# Fitting a nanobody around a loop tyrosine

A tyrosine sits between a proline and an alanine on a loop of our target, a MoaF-like domain-containing protein from Pseudomonadota. Beside it, strands present a mixture of aromatic, aliphatic and polar side chains. The binder is a nanobody, numbered sequentially along its chain. All the complexes described here are computed models, and every outcome is a prediction drawn from them rather than a measurement.

Target sequence: MENQSPDTKPLFAGRSFRVDYEGLSAHNCYAEDGATIRYEIVSGPYAGASGEARCLWQQVGDGVYAISWQEADGATVVHLDDFVRGRSRAFFTAADLSFYRMVGALTALPE

Starting binder: EVQLLESGGGEVQPGGSLRLSCAASGFTISDYYVSWYRQAPGKQREWVSTINPSGTPVYAESVKGRFTISRDNAKNTLYLQMSSLRAEDTAVYYCATAKRRRPSAVGIPKVYWGQGTLVTVKP

Structure prediction before any mutation:
Amino acid sequence: MENQSPDTKPLFAGRSFRVDYEGLSAHNCYAEDGATIRYEIVSGPYAGASGEARCLWQQVGDGVYAISWQEADGATVVHLDDFVRGRSRAFFTAADLSFYRMVGALTALPE
Amino acid sequence: EVQLLESGGGEVQPGGSLRLSCAASGFTISDYYVSWYRQAPGKQREWVSTINPSGTPVYAESVKGRFTISRDNAKNTLYLQMSSLRAEDTAVYYCATAKRRRPSAVGIPKVYWGQGTLVTVKP
Repeated sequence: MENQSPDTKPLFAGRSFRVDYEGLSAHNCYAEDGATIRYEIVSGPYAGASGEARCLWQQVGDGVYAISWQEADGATVVHLDDFVRGRSRAFFTAADLSFYRMVGALTALPE
Repeated sequence: EVQLLESGGGEVQPGGSLRLSCAASGFTISDYYVSWYRQAPGKQREWVSTINPSGTPVYAESVKGRFTISRDNAKNTLYLQMSSLRAEDTAVYYCATAKRRRPSAVGIPKVYWGQGTLVTVKP
């Protein structure tokens, strides 16, 4: 799967966001071309953890994106992020096959 | 087996200090993310602080500057030094670990909990 059509950058490119799921909050920072995420976990059992991955995205509605990546240990992450309504749904499969679904607020962070 | 045993709770005046301890067994505390949580009566359990394997702490905004998480690796024990205590800090405090070395951006693993120790800050 490749990133979406040429000529369009995703609206999250070059920007940073806070996601607040039950039990976990993170700061997700996207590269200028939208193809790399750097994340930092800011609350919960993994507070202080960070990582970086190449992410793939597809626009699926007005201001709504599917954003996915694979972590270094093979874990997979899919976000359905609604940047207009400020909501995120995350689907995460850990390397040990544990599966998590989370919903929460998506908030732009200041530059 | 993972066991976590909290101690050090008690009654304290506003502005006072307490030190909580959590003796861990069944894993090496310095290899994992270990945390403090608290639960006030009638409220959901809330995250307070986490220390990572490198010893780097992170704090909830409500306790930043007042609480210090630390550990003694030789004793396999986690600590929470609390100061400038307020009435809203009254809660049962739990230590916790996910017992995983490689965290994920979004995964919330099974969390192992202690039995808790009560902290009461007098009005």

At the start, binder residues Y33 in CDR1, W47 in the framework, and T50 and V58 in CDR2 meet the target segment around Y46. CDR3 also touches that tyrosine and reaches across to the strands. Each mutant is built from and compared with the parent sequence, meaning the best design so far.

## P103A and S104A

In terms of predicted binding, P103A with S104A makes the binder inferior to the parent sequence. In CDR3, P103 rests against target Y46 and A49, and S104 against target F92. The mutant has no reliable modelled placement. Losing the rigid proline ring or the serine hydroxyl may unsettle the loop, but the effects cannot be separated.

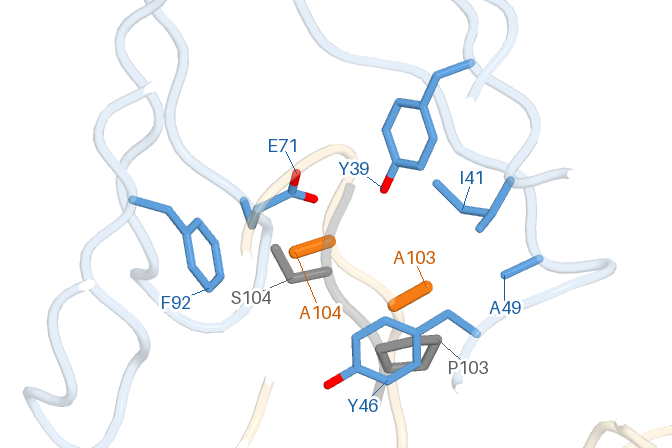
P103A and S104A, with old side chains in gray, new ones in orange, and target residues including Y46, A49 and F92 in blue. The close-ups each come from a single predicted structure, whose polar contacts are dashed; the text counts only contacts that most of the models share.

## A98P

Under A98P, the predicted affinity moves upward. At the base of CDR3, proline touches target Y46 as alanine does. The backbones of binder R100 and R102 gain hydrogen bonds to Y46, while those of A105 and I108 lose theirs to target E71 and Y100. Proline restricts the backbone and may favor a loop shape that wraps the tyrosine. This mutant becomes the parent sequence.

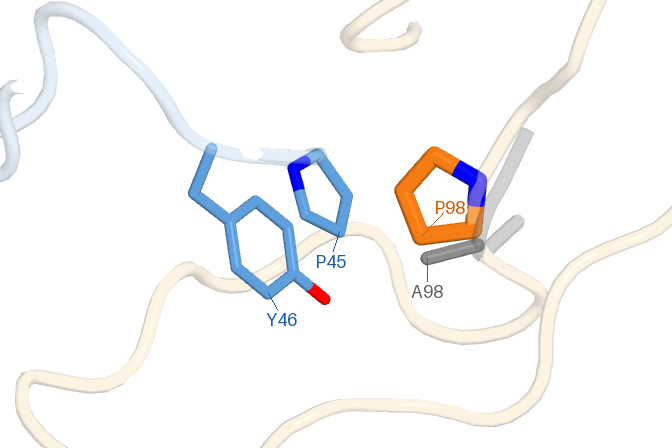
A98P beside target P45 and Y46.

## P109A

Where P109A is made, the computed affinity is preserved. This CDR3 position gives up target P45 but keeps Y46. Elsewhere, binder I108 gains contact with target Y100, while R102 and V106 lose contact with target D73 and A90. The ring appears dispensable here, and the parent sequence is retained.

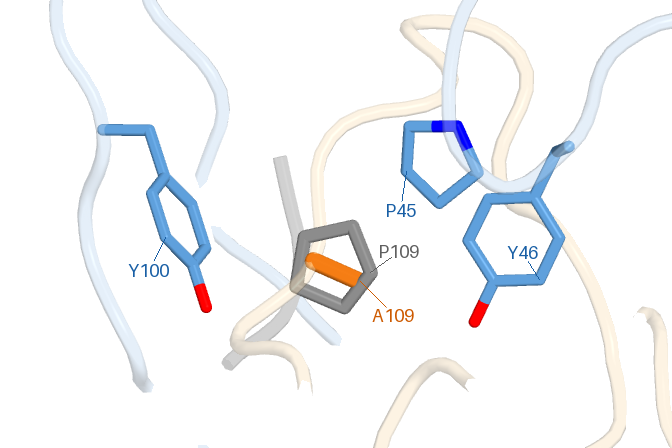
P109A near target P45, Y46 and Y100.

## A105S and V106L

Following A105S and V106L, the modelled complex shows essentially unchanged binding. In CDR3, S105 stays against target Y39 and adds a hydrogen bond to target E71. The larger L106 keeps target V77 and F92, exchanging A90 for Y21 and H79. Binder R100 also forms a salt bridge with target D96. These new contacts bring no net benefit, and the pair is not carried forward.

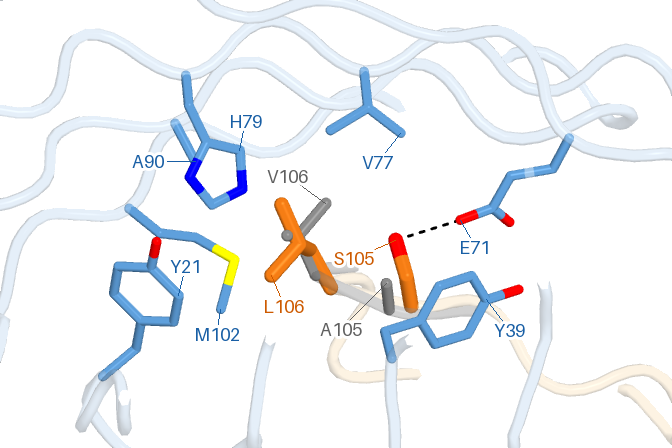
A105S and V106L among target Y21, Y39, E71, V77 and H79.

## Y33M and T50I

Y33M with T50I is predicted to be a large setback. In the parent sequence, the Y33 ring lies against target Y46 and A49, and T50 hydrogen-bonds to the backbone of target G44. Methionine lacks the flat aromatic face, and isoleucine has no hydroxyl. Either loss could loosen the hold on the target loop, although the mutant's placement is too uncertain to show how.

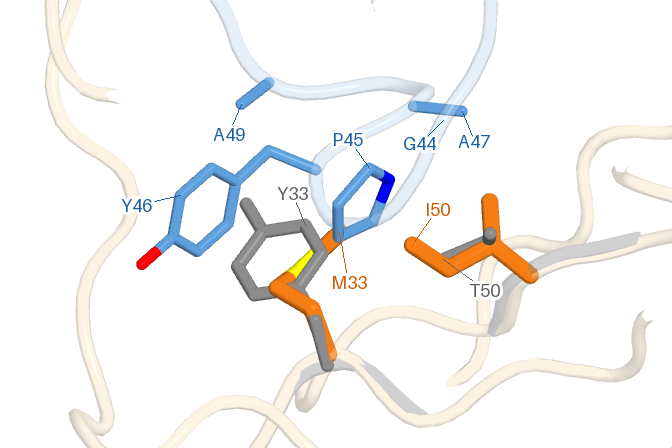
Y33M and T50I laid onto the earlier design's pose, with target G44, Y46 and A49.

## S35T and R100K

For binding the target, S35T with R100K is expected to make the binder inferior to the parent sequence. In CDR1, S35 only grazes target G44 and P45, whereas threonine presses against P45. In CDR3, K100 retains the backbone hydrogen bond to target Y46, but binder R102 loses contact with target D73. Crowding by the added methyl group and loss of the arginine's guanidinium group are both possible causes.

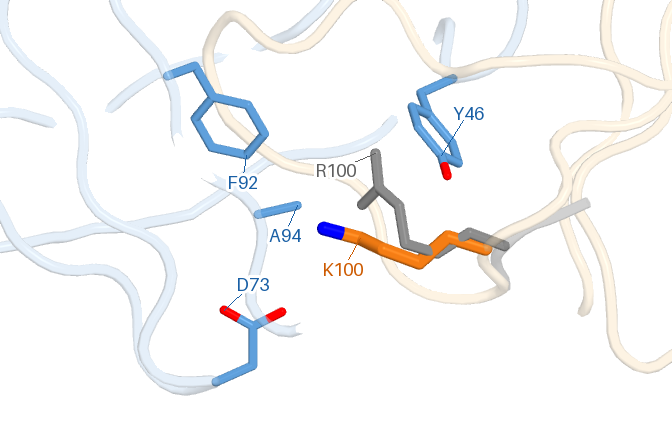
R100K near target Y46, D73, F92 and A94.

## V58Y and R100F

Under V58Y and R100F, the predicted affinity moves sharply downward. Binder V58 originally touches target A47, and the R100 backbone bonds to target Y46. The mutant cannot be docked with confidence, so its contacts are unknown. Tyrosine may be too bulky beside the target loop, while phenylalanine removes a positive charge near acidic target residues.

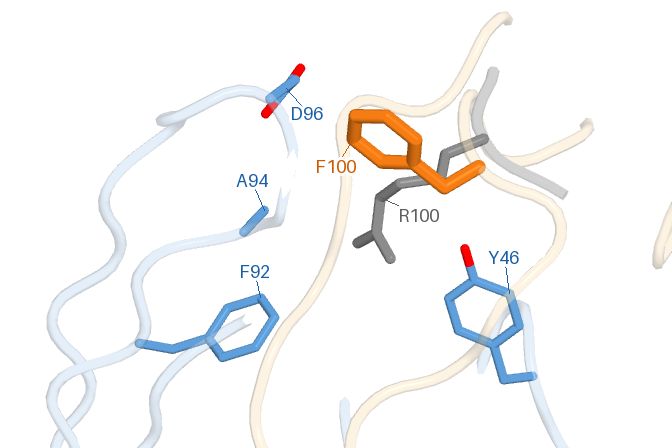
R100F with target Y46, F92, A94 and D96.

## A105S and V111M

Where A105S and V111M are made, the computed affinity climbs. S105 keeps target Y39 and offers its hydroxyl to the carboxylate of target E71. Late in CDR3, the longer M111 settles against target P45, which valine scarcely reaches. Binder I108 shifts from target M102 to P45, and V106 loses target V77. Both replacements plausibly suit their surroundings, but neither is tested alone. Both enter the parent sequence.

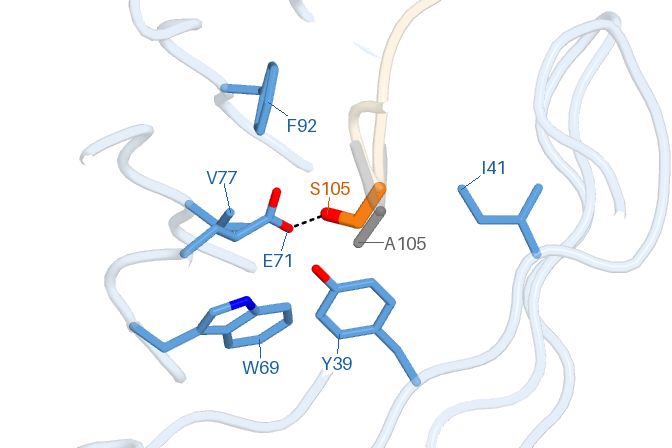
A105S among target Y39, W69 and E71.

## P103M

Following P103M, the modelled complex shows impaired binding. Methionine keeps the contacts with target Y46 and A49 and adds Y39, so the contacts alone do not explain the decline. A reasonable inference is that proline helps shape CDR3, which would also fit the decline of the mutant containing P103A. Proline stays.

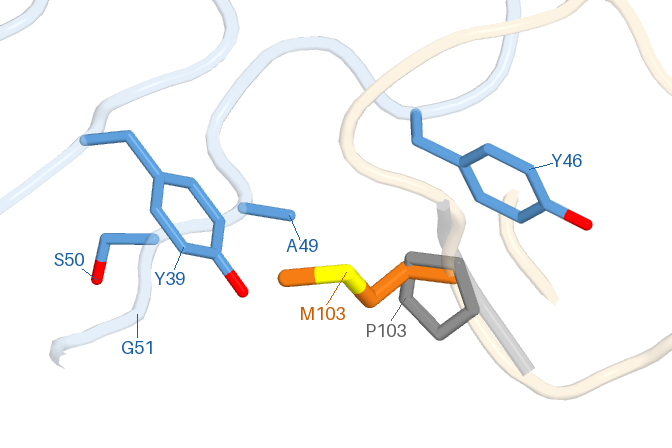
P103M beside target Y39, Y46 and A49.

## M111L

M111L is predicted to be a wash. Leucine meets target P45 just as methionine does, while binder I108 moves from target P45 back to M102. Either hydrophobic side chain seems long enough to reach the proline ring. The parent sequence keeps M111.

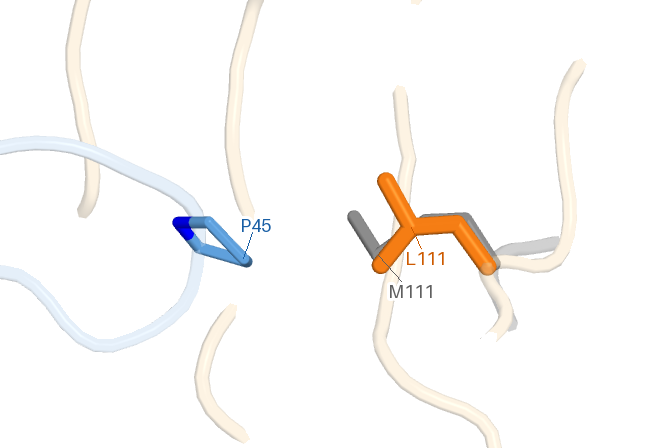
M111L next to target P45.

## R101K and P109A

In terms of predicted binding, R101K with P109A makes the binder superior to the parent sequence. CDR3 position 101 only brushes target Y46 with either side chain, and A109 again keeps target Y46 while releasing P45.

Other contacts rearrange. Binder P98 now meets target P45, and S105 both touches and hydrogen-bonds to target W69, while I108 leaves target G23 and P45. The loop may be resettling in a way that seats the serine better. Both replacements are carried forward.

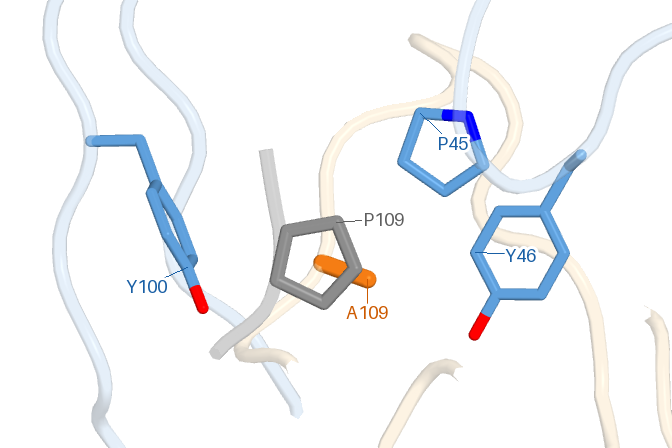
P109A with target P45, Y46 and Y100.

## K101R

Under K101R, the predicted affinity does not move appreciably. Arginine, like lysine, makes only glancing contact with target Y46, and K101 is retained. This reversal suggests that P109A supplies most of the preceding gain. Because P109A is neutral in an earlier background, its value seems to depend on S105, M111 or both.

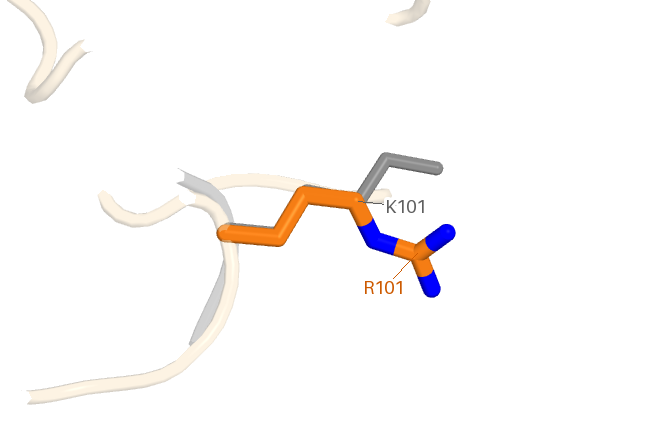
K101R, with no target residue close enough to be drawn.

## R100F and V106D

Where R100F and V106D are made, the computed affinity falls steeply. F100 keeps the backbone bond to target Y46 and touches D96, but loses the salt bridge to target D73. D106 abandons the hydrophobic patch of target V77, F92 and M102 for a hydrogen bond to H79. Both the lost charge pair and a carboxylate in nonpolar surroundings could be costly. A new salt bridge from binder K99 to target D96 does not compensate.

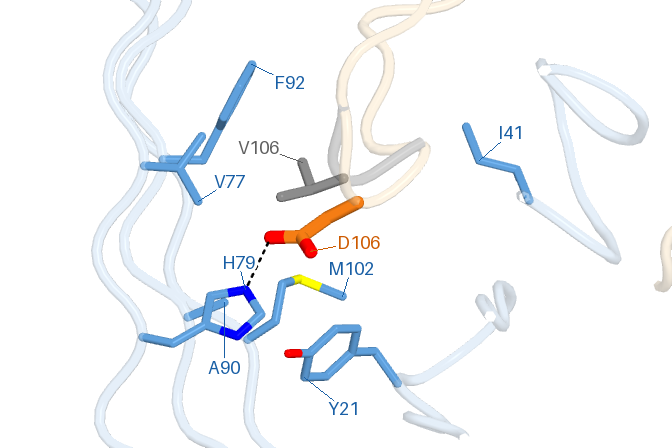
V106D among target V77, H79, F92 and M102.

## K101V and S104L

Following K101V and S104L, the modelled complex shows greatly impaired binding. Position 101 remains marginal to the interface. S104 fits against target F92, but the larger leucine merely skims F92 and E71. Binder S105 and V106 lose packing against target E71 and V77, and the K110 backbone loses its bond to target Y100. Leucine may displace the loop, although a backbone effect of the branched valine cannot be excluded.

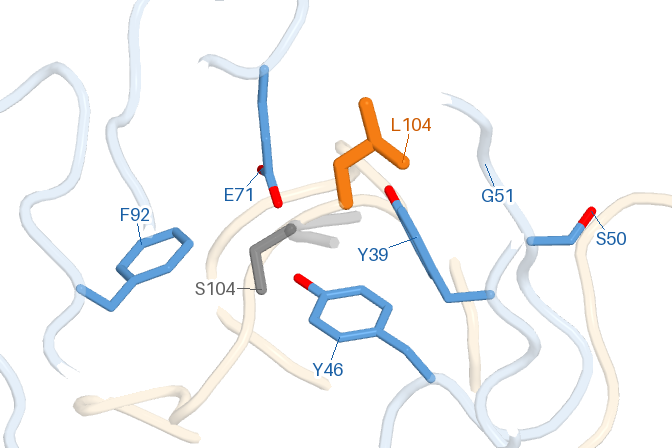
S104L near target Y39, Y46, E71 and F92.

## S104T and I108P

S104T with I108P is expected to be a setback. T104 maintains contact with target F92, whereas P108 loses F92 and keeps target Y100 and M102. Binder V106 gains target Y21, but S105 separates from target W69 and R102 loses its salt bridge to target D73. Both replacements restrict the backbone, so either might pull neighboring CDR3 residues out of position.

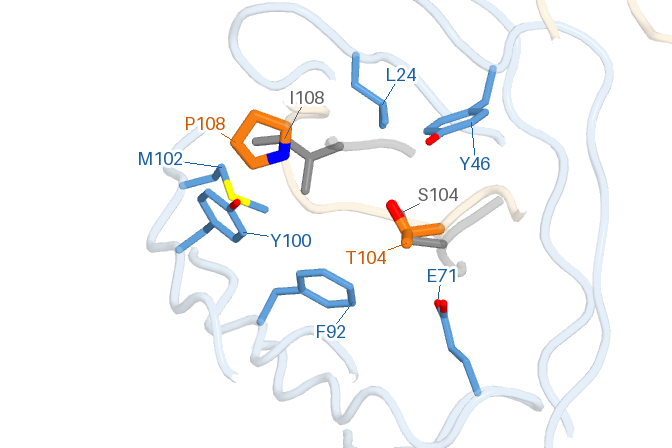
S104T and I108P with target E71, F92, Y100 and M102.

## V106R and I108P

As a partner for the target, the V106R and I108P mutant is predicted to be far inferior to the parent sequence. R106 retains valine's contacts, adds target Y21 and W69, and hydrogen-bonds to target N28 and H79. P108 holds only target Y100. Binder R100 loses its salt bridge to target D73, and S105 loses target W69.

The decline exceeds that of the other I108P mutant, which hints that burying a long, charged side chain at 106 costs more than its added contacts repay.

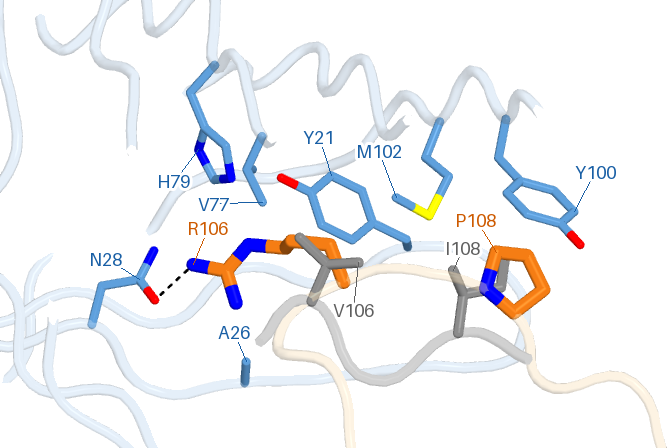
V106R and I108P among target Y21, N28, H79 and Y100.

## R100G and S105A

Under R100G and S105A, the computed affinity moves far downward. The backbone bonds to target Y46 and E71 survive, but G100 cannot form the salt bridge to target D73, and A105 lacks the hydroxyl that bonds to target W69 and E71. Binder K110 also loses its bonds to target S98 and Y100, and V106 loses target V77. The missing polar groups probably matter, and glycine may additionally loosen the loop.

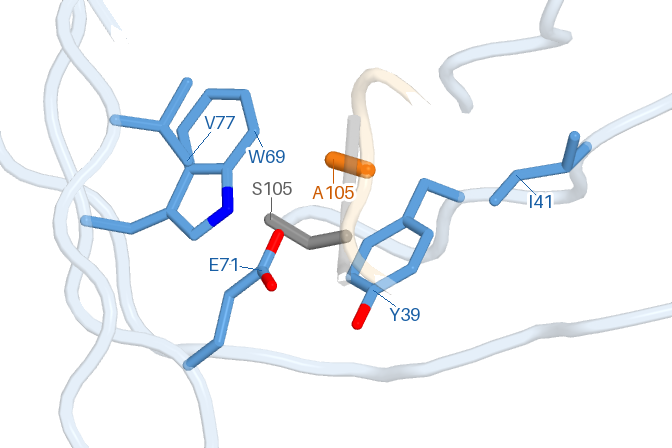
S105A beside target Y39, W69 and E71.

## V58I

Where V58I is made, the predicted affinity drops sharply. Valine sits against target A47, whereas isoleucine only grazes G44, P45 and A47. Binder W47 loses target S43 and A47 along with its hydrogen bond to the G44 backbone, and both W47 and T50 pick up target P45. A single added methylene group apparently shifts how the target loop is seated. A tight size limit would also fit the mutant containing V58Y.

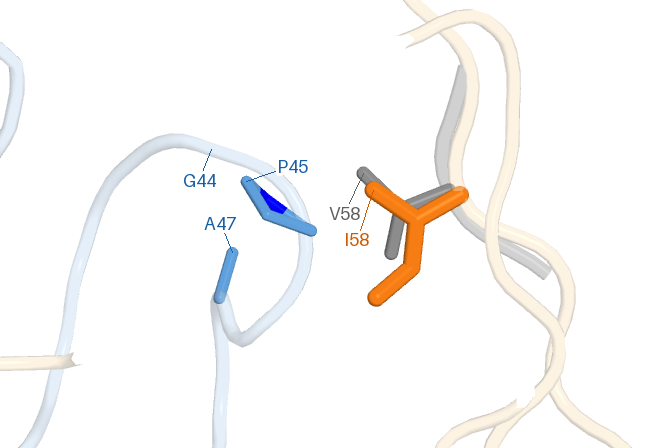
V58I with target G44, P45 and A47, the old binder laid onto the new pose.

## Y33I and K110W

Following Y33I and K110W, the complex is predicted to show severely impaired binding. In the parent sequence, Y33 lies against target Y46 and A49, while K110 in CDR3 hydrogen-bonds to target S98 and, through its backbone, to target Y100. No dependable arrangement emerges for the mutant. Both mutants lacking Y33 fare badly, suggesting a role for its ring, but each carries another replacement.

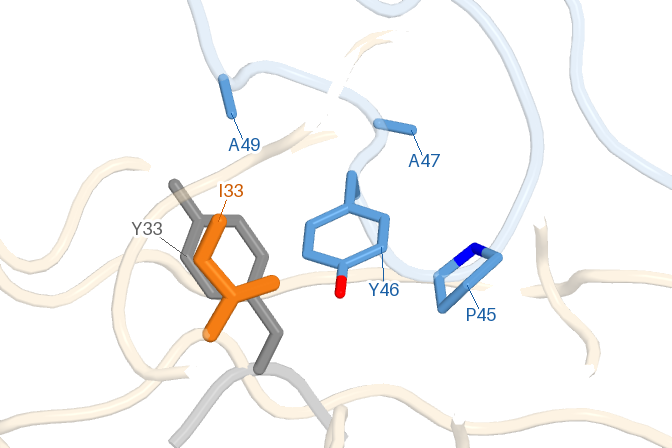
Y33I near target P45, Y46, A47 and A49.

## The resulting design

The best design is the mutant made with R101K and P109A, which also inherits A98P, A105S and V111M. It is predicted to bind far better than the starting binder, and its interface is modelled with confidence.

Final binder: EVQLLESGGGEVQPGGSLRLSCAASGFTISDYYVSWYRQAPGKQREWVSTINPSGTPVYAESVKGRFTISRDNAKNTLYLQMSSLRAEDTAVYYCATPKRKRPSSVGIAKMYWGQGTLVTVKP

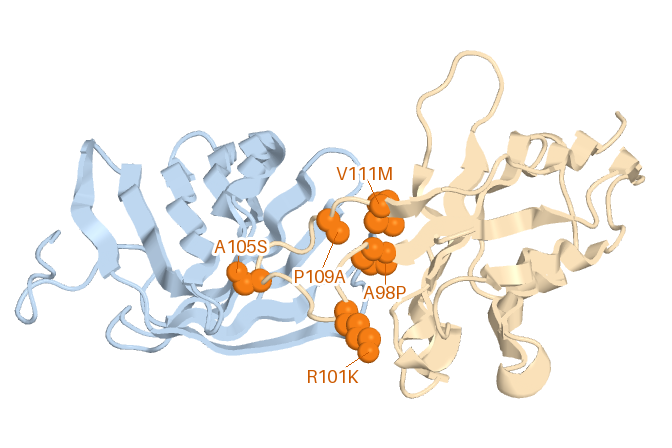
The whole final complex, with the target in pale blue, the binder in pale orange, and side chains that differ from the start as orange spheres.

## What this target wants from a binder

The predictions favor a close fit around target Y46 and its loop. On the binder, this means an aromatic ring at 33, hydrogen-bonding W47 and T50 facing the target G44 backbone, and a compact valine at 58. Prolines at 98 and 103 appear to shape CDR3 around the tyrosine. Alanine suits 109 in the final background, and methionine or leucine at 111 reaches target P45.

Toward the strands, the models favor small serines at binder 104 and 105, the latter bonding to target W69 and E71. Aliphatic side chains at 106 and 108 cover the patch around target F92 and M102. Arginine at 100 pairs with target D73, and K110 bonds to the strand bearing target S98 and Y100. Binder position 101 accepts either lysine or arginine.

The predictions argue most directly against enlarging binder V58 or replacing P103. With less certainty, because the evidence comes from paired replacements, they disfavor charge at 106, bulk at 104, proline at 108, and removal of the Y33 ring or the polar groups at 50, 100, 105 and 110. Added contacts are a poor guide on their own, since the favored side chains are those that also leave their neighbors well seated.